The target was a PepSY domain-containing protein from Methylobacterium.

Target sequence: MTGPIRLATITALFVAATAMPARADRAPNAEERTAIEKKLQSEGYTAWESIELEDSGVWEIDDAVGKDGKKYDLRLKSGTYEITDRKAD

Starting nanobody, numbered sequentially along the chain: QVQLQESGGGLVQAGGSLRLSCVASGRDANLNTVVWFRQAPGKERKFVAAITGGGTYYAESVKGRFTISRDNAKNTVHLQMNSLKPEDTAVYYCHSGSGGLRDGYWGKGTQVTVSS

In silico complex, binder last:
């Protein structure tokens, strides 16, 4: 039994999303980085892999090393940089 | 550009001591925040100790045996390692920066081997 095989040309017309040109995640600028790093240091975190701002306005800190030497993923509130969530890695 | 160089590694018997140094050189070199990591073959890097503007911090496995200190006159951070155990065998790396591991600078590492 033989079925027809048709060439499917995927014409991606995903021209720039029509949503507002908000970036998904971005790095902190110099002022934001300084404030976030100071907050992390004051809470006893000594190293981290990355700092990124989500579209939601929440800061994500990956693999922050705590006083216990363990890694955590952190979420910080924009504006105040209060730590609102901590998940063991 | 900043360059970090570790030194002071070597072979030592269990119970012995070594003193590691992390020296910064280059333009705008600074050791305000320095973190030591160690990596055994086939393992992930593990945190050892840190010195920051806010103090010193240690992994539980080295607390009481290792001491981190800074000598600003020599632009050097030291890791004094006492009561060494075979489990301390690894390549030791220093990192300098504000804490961001993708930012800042890494040294090339120094081997520490503790024989039983």
């Amino acid at each position: 039994m033989t079925g027809p095989i048709r060439l499917a040309t995927i014409t991606a017309l995903f021209v720039a999303a029509t949503a507002m040109p908000a970036r998904a995640d971005r790095a902190p600028n110099a002022e934001e980085r300084t404030a976030i790093e100071k907050k992390l240091q004051s809470e006893g975190y000594t190293a981290w892999e990355s700092i990124e701002l989500e579209d939601s306005g929440v800061w994500e800190i990956d693999d922050a090393v705590g006083k216990d030497g363990k890694k955590y993923d952190l979420r910080l509130k924009s504006g105040t940089y209060e730590i609102t969530d901590r998940k063991a890695d | 550009q900043v360059q970090l160089q570790e030194s002071g590694g070597g072979l030592v018997q269990a119970g012995g001591s070594l003193r590691l140094s992390c020296v910064a050189s280059g333009r705008d070199a600074n050791l305000n925040t320095v973190v030591w990591f160690r990596q055994a073959p086939g393992k992930e890097r593990k945190f050892v100790a840190a010195i920051t503007g806010g103090g010193t911090y240690y992994a539980e496995s080295v607390k009481g045996r290792f001491t981190i200190s800074r000598d600003n006159a020599k632009n050097t951070v030291h890791l004094q390692m006492n009561s060494l155990k075979p489990e301390d065998t690894a390549v030791y790396y220093c990192h300098s920066g504000s804490g961001g591991l993708r930012d800042g600078y890494w040294g090339k590492g120094t081997q520490v081997t503790v024989s039983s």

Every structure and binding effect here was computed rather than measured.

The first variant, A50→T in CDR2, was predicted to perform far worse than the starting design, our baseline. The binder's A50 had rested against target T46, and with threonine no reliable complex emerged. A branched side chain probably needed more room than that spot offered.

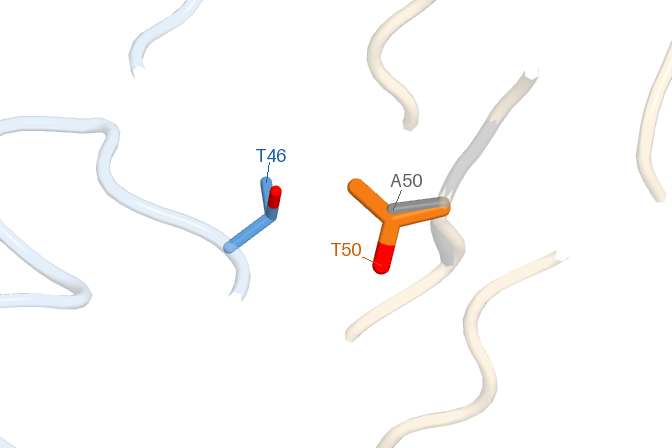
A50→T beside target T46, overlaid on the earlier pose, with the old side chain gray, the new one orange and the target blue. These views use one predicted model apiece and draw its polar contacts as dashes; the discussion ignores those that don't recur across predictions.

Variant S98→P, in CDR3, brought a large loss in predicted affinity. The serine had touched and hydrogen-bonded to target E37, and made a backbone hydrogen bond to target Q41. With proline, the binder could not be placed confidently. Proline restricts the backbone and lacks an amide hydrogen, so it may have distorted the loop.

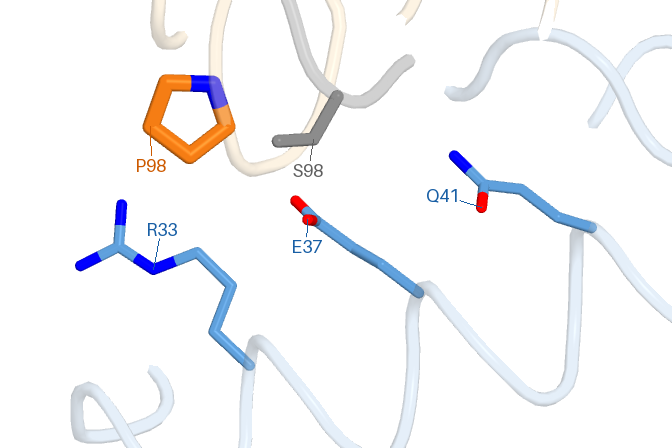
S98→P with target R33, E37 and Q41.

The binder bearing A50→L was expected to engage the target far less tightly than the baseline. Alanine's contact with target T46 again gave way to an uncertain pose. Since polar threonine and nonpolar leucine both failed, size looked like the shared problem.

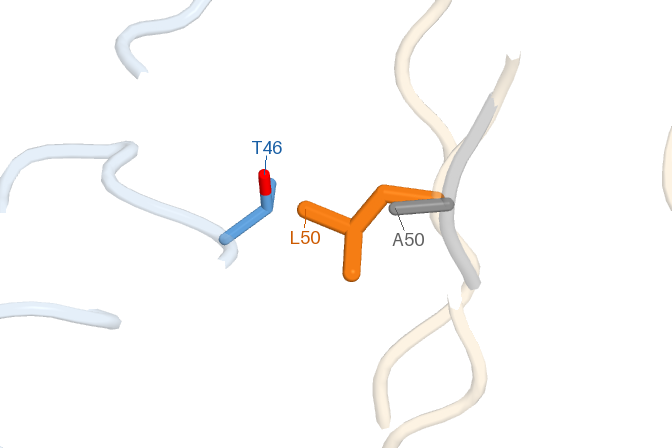
A50→L beside target T46, overlaid on the earlier pose.

The Y57→W/L101→I/D103→Y change, spanning CDR2 and CDR3, badly hurt predicted binding. Binder Y57 had lain against target T46 and K67. Binder L101 had covered target A47 and W48, bonding backbone to backbone with the latter, while binder D103 had formed a salt bridge with target R33. The variant had no dependable pose, and no single swap could be blamed.

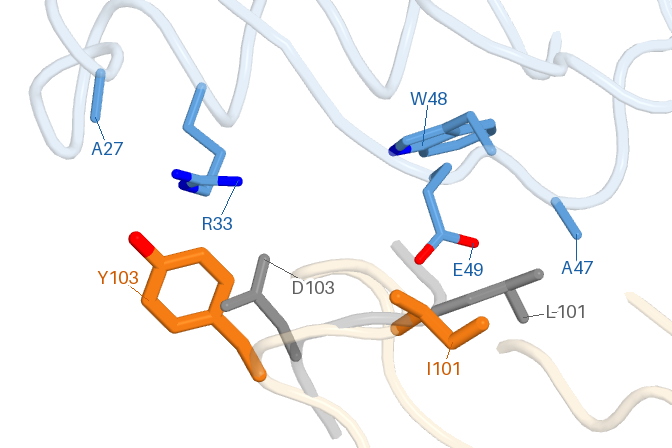
L101→I/D103→Y with target R33, A47, W48 and E49, overlaid on the earlier pose.

The R102→Q variant, in CDR3, performed far better than the baseline in the predictions and replaced it. Arginine had leaned on target E49 and formed a salt bridge with it, whereas glutamine hydrogen-bonded to that residue's backbone. Binder S98 also lost its hydrogen bond to target E37. Exposed salt bridges often yield little once water is displaced, so perhaps a shorter, neutral side chain meeting the target's strand was the better bargain.

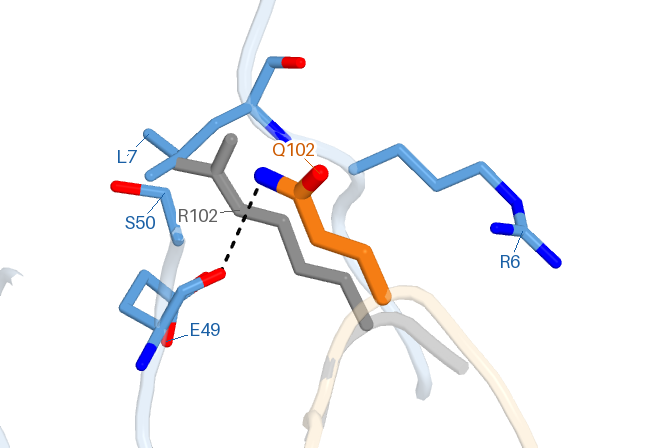
R102→Q with target R6, L7, E49 and S50.

Variant G99→R, also in CDR3, showed a steep drop in computed affinity. The glycine's backbone had hydrogen-bonded to that of target W48, and arginine left no trustworthy pose. Such a close approach between backbones likely left little space for a side chain.

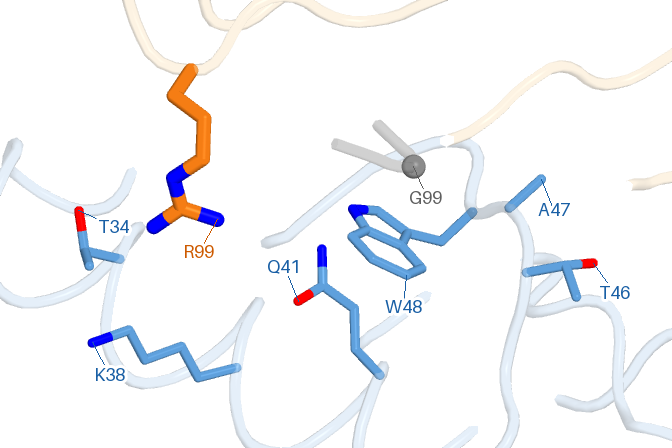
G99→R with target Q41, T46, A47 and W48, overlaid on the earlier pose.

With G54→E in CDR2, the binder was predicted to hold the target about as tightly as the baseline did. Neither residue made a lasting contact with the target, which probably explained the tolerance. Elsewhere, the salt bridge from framework E44 to target K71, seen in the starting design, reappeared. The swap was set aside.

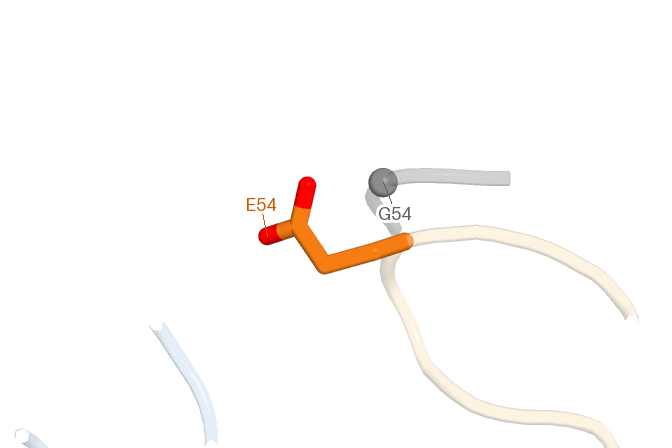
G54→E, with no target residue near enough to draw.

The G99→I swap severely weakened modelled binding. Where glycine had paired with the backbone of target W48, there was now no convincing arrangement. Isoleucine is uncharged, so arginine's charge seemed unlikely to be the whole story at this position.

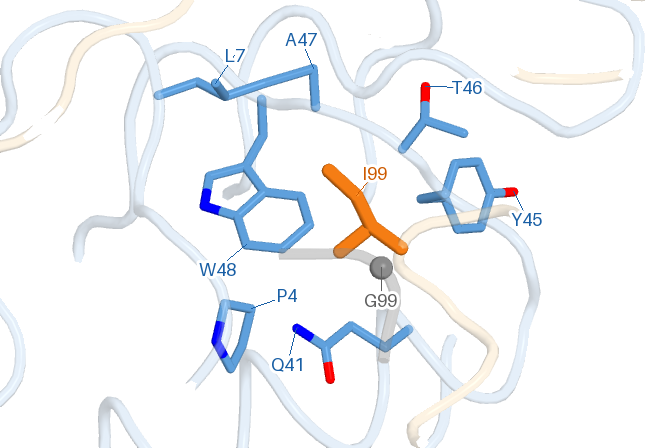
G99→I with target Q41, Y45, T46, A47 and W48.

The Q102→E variant was predicted to fare far worse than the baseline. Glutamine had bonded to the backbone of target E49, but glutamate gave no reliable pose. Though similar in shape, glutamate lacks the amide's hydrogen-bond donor and would bring a negative charge near that acidic residue. Either could have mattered.

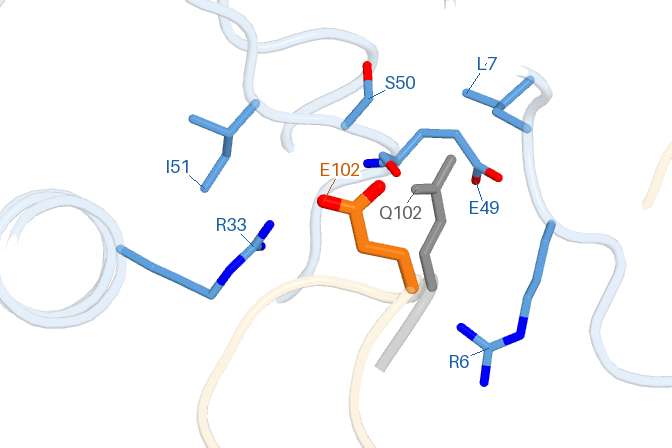
Q102→E with target R33, E49, S50 and I51, overlaid on the earlier pose.

Variant G100→Y, in CDR3, left predicted affinity about the same. Glycine had only grazed target W48, while tyrosine lay against target R33, W48 and E49. Binder S98 regained its hydrogen bond to target E37, and binder D103 settled against target R33, no longer close to E37's like charge. These seemingly favorable contacts did not explain the flat result, and the glycine stayed.

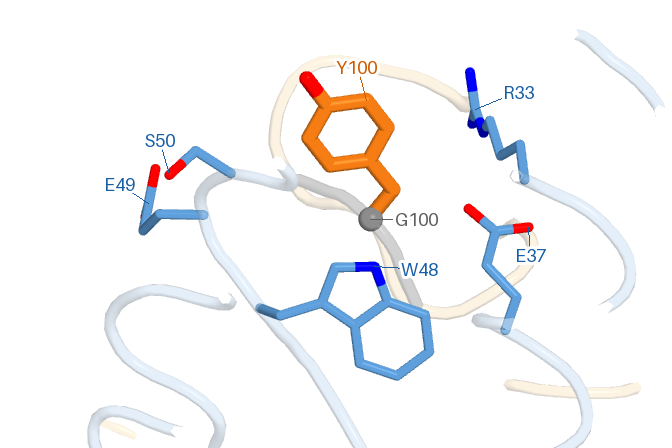
G100→Y with target R33, E37, W48 and E49.

The binder carrying S98→N was expected to engage the target more tightly, and it became the baseline, with R102→Q retained. Asparagine made the same backbone hydrogen bond to target Q41 that serine had, so the contacts left the gain unexplained.

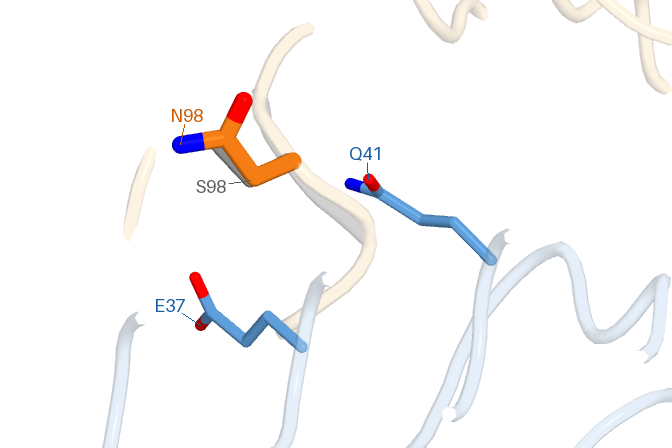
S98→N with target E37 and Q41.

The T33→E/V35→I/L101→V change, in CDR1 and CDR3, greatly harmed predicted binding. Binder T33 had brushed target T46, and binder V35 had brushed target T46 and A47. Binder L101 had stretched across target A47, W48 and E49, with its backbone bond to W48. The variant could not be placed reliably. Both variants lacking that leucine had failed, which hinted at its importance, but each carried other swaps too.

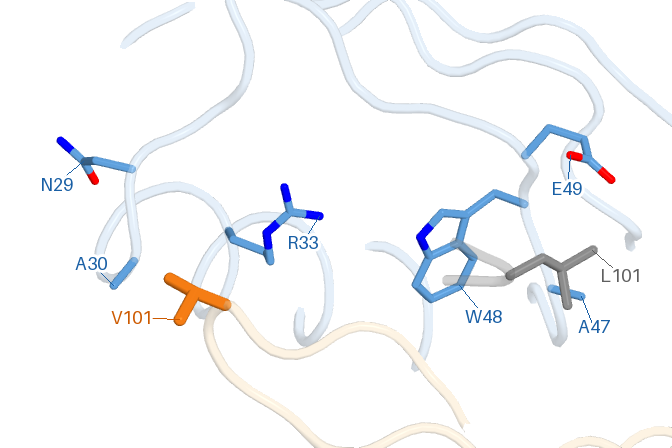
L101→V with target R33, A47, W48 and E49, overlaid on the earlier pose.

The T33→Y variant was computed to perform on par with the baseline. Where threonine had scarcely reached target T46, tyrosine pressed against target Q41 and T46 and hydrogen-bonded to the backbone of target Y45. The added contacts brought no clear benefit, and the baseline stood.

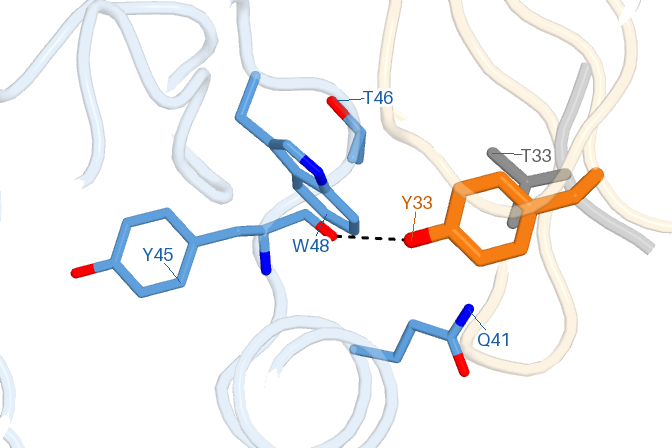
T33→Y with target Q41, Y45, T46 and W48.

Variant Y58→D/G100→N/D103→E, across CDR2 and CDR3, suffered a large loss in predicted affinity. Binder position 58 traded glancing contact with target D68 and G69 for glancing contact with target K67. Binder N100 rested on target W48, which glycine had only skimmed. Binder E103 kept both the salt bridge to target R33 and the like-charge neighbor, target E37. These modest shifts did not account for the loss, although a new negative charge near target D68 might have contributed.

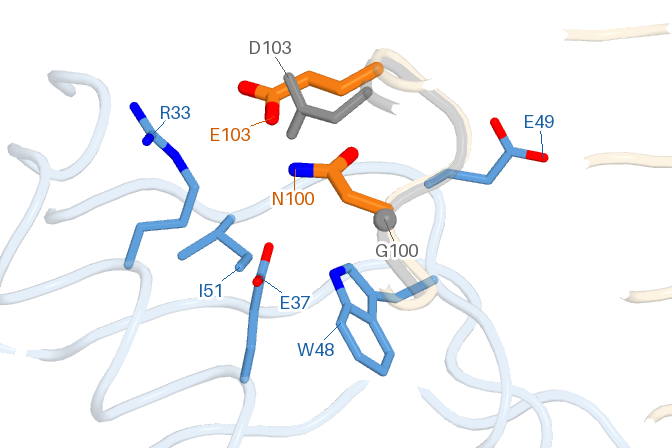
G100→N/D103→E with target R33, E37, W48 and E49.

The binder bearing T33→Y/G54→E/Y57→F was predicted to grip the target more tightly than the baseline, and all three swaps were carried forward. Binder Y33 replaced threonine's faint contact by packing against target Q41 and T46 and hydrogen-bonding to the target backbone at Y45 and T46. Binder E54 reached target Q41, where glycine had made no steady contact. Binder F57 kept tyrosine's contacts with target T46 and K67. The first two swaps had each been neutral alone, G54→E on an earlier baseline, and Y57→F was never isolated. The gain could have come from removing that hydroxyl or from the swaps acting together.

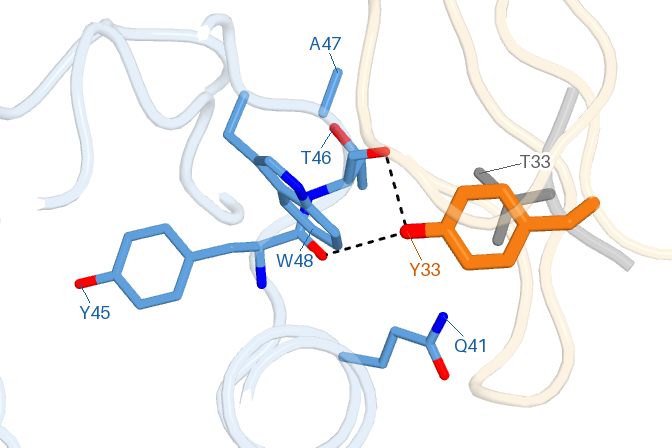
T33→Y with target Q41, Y45, T46, A47 and W48.

The G99→T swap hurt computed binding badly. Glycine's backbone bond to target W48 was again replaced by an uncertain pose. Charged, nonpolar and small polar replacements had all failed, suggesting that the loop needed glycine's tiny size or its backbone freedom.

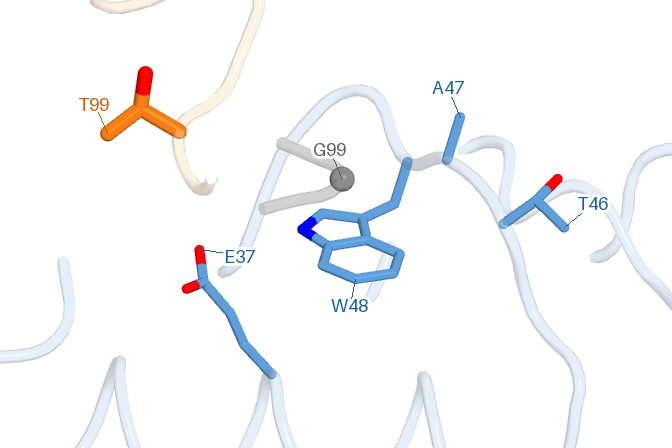
G99→T with target E37, T46, A47 and W48, overlaid on the earlier pose.

The best design overall carried T33→Y/G54→E/Y57→F/S98→N/R102→Q. It was predicted to bind far better than the start, with a confidently modelled interface.

Its sequence: QVQLQESGGGLVQAGGSLRLSCVASGRDANLNYVVWFRQAPGKERKFVAAITGEGTFYAESVKGRFTISRDNAKNTVHLQMNSLKPEDTAVYYCHSGNGGLQDGYWGKGTQVTVSS

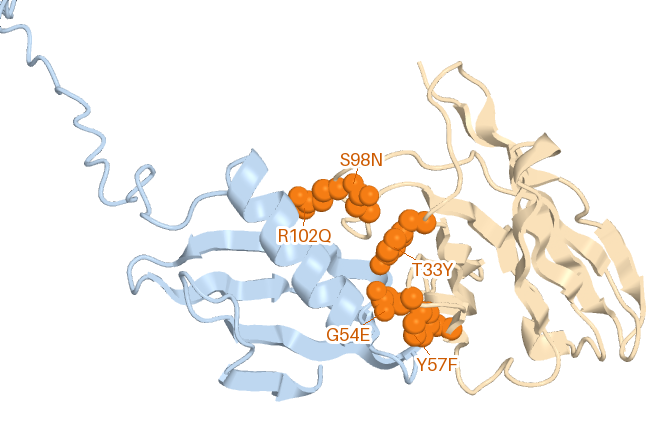
The whole final complex, with the target pale blue, the binder pale orange and side chains that differ from the start as orange spheres.

So what did this target want from a binder? The predictions favored a CDR3 lying close along the target's strand, with binder G99 and L101 bonding to the backbone of target W48 and the leucine covering target A47 and W48. They preferred neutral amides on either side: binder N98 at target Q41, and binder Q102, the largest single-step gain, at target E49, where it finished in a packing contact. Binder D103 kept its salt bridge to target R33 despite the nearby target E37.

Around target T46, the predictions favored a small alanine at binder position 50, along with aromatic Y33 and F57 and the Q41-facing E54, those three taken as a set. In the binder's framework, F47 lay against target V65 and G69, and E44 paired with target K71, though neither was varied.

The things to avoid in the binder were a side chain at 99, extra bulk at 50, proline at 98 and a negative charge at 102, with more tentative evidence against replacing L101. Extra contacts alone were no promise of better predicted binding.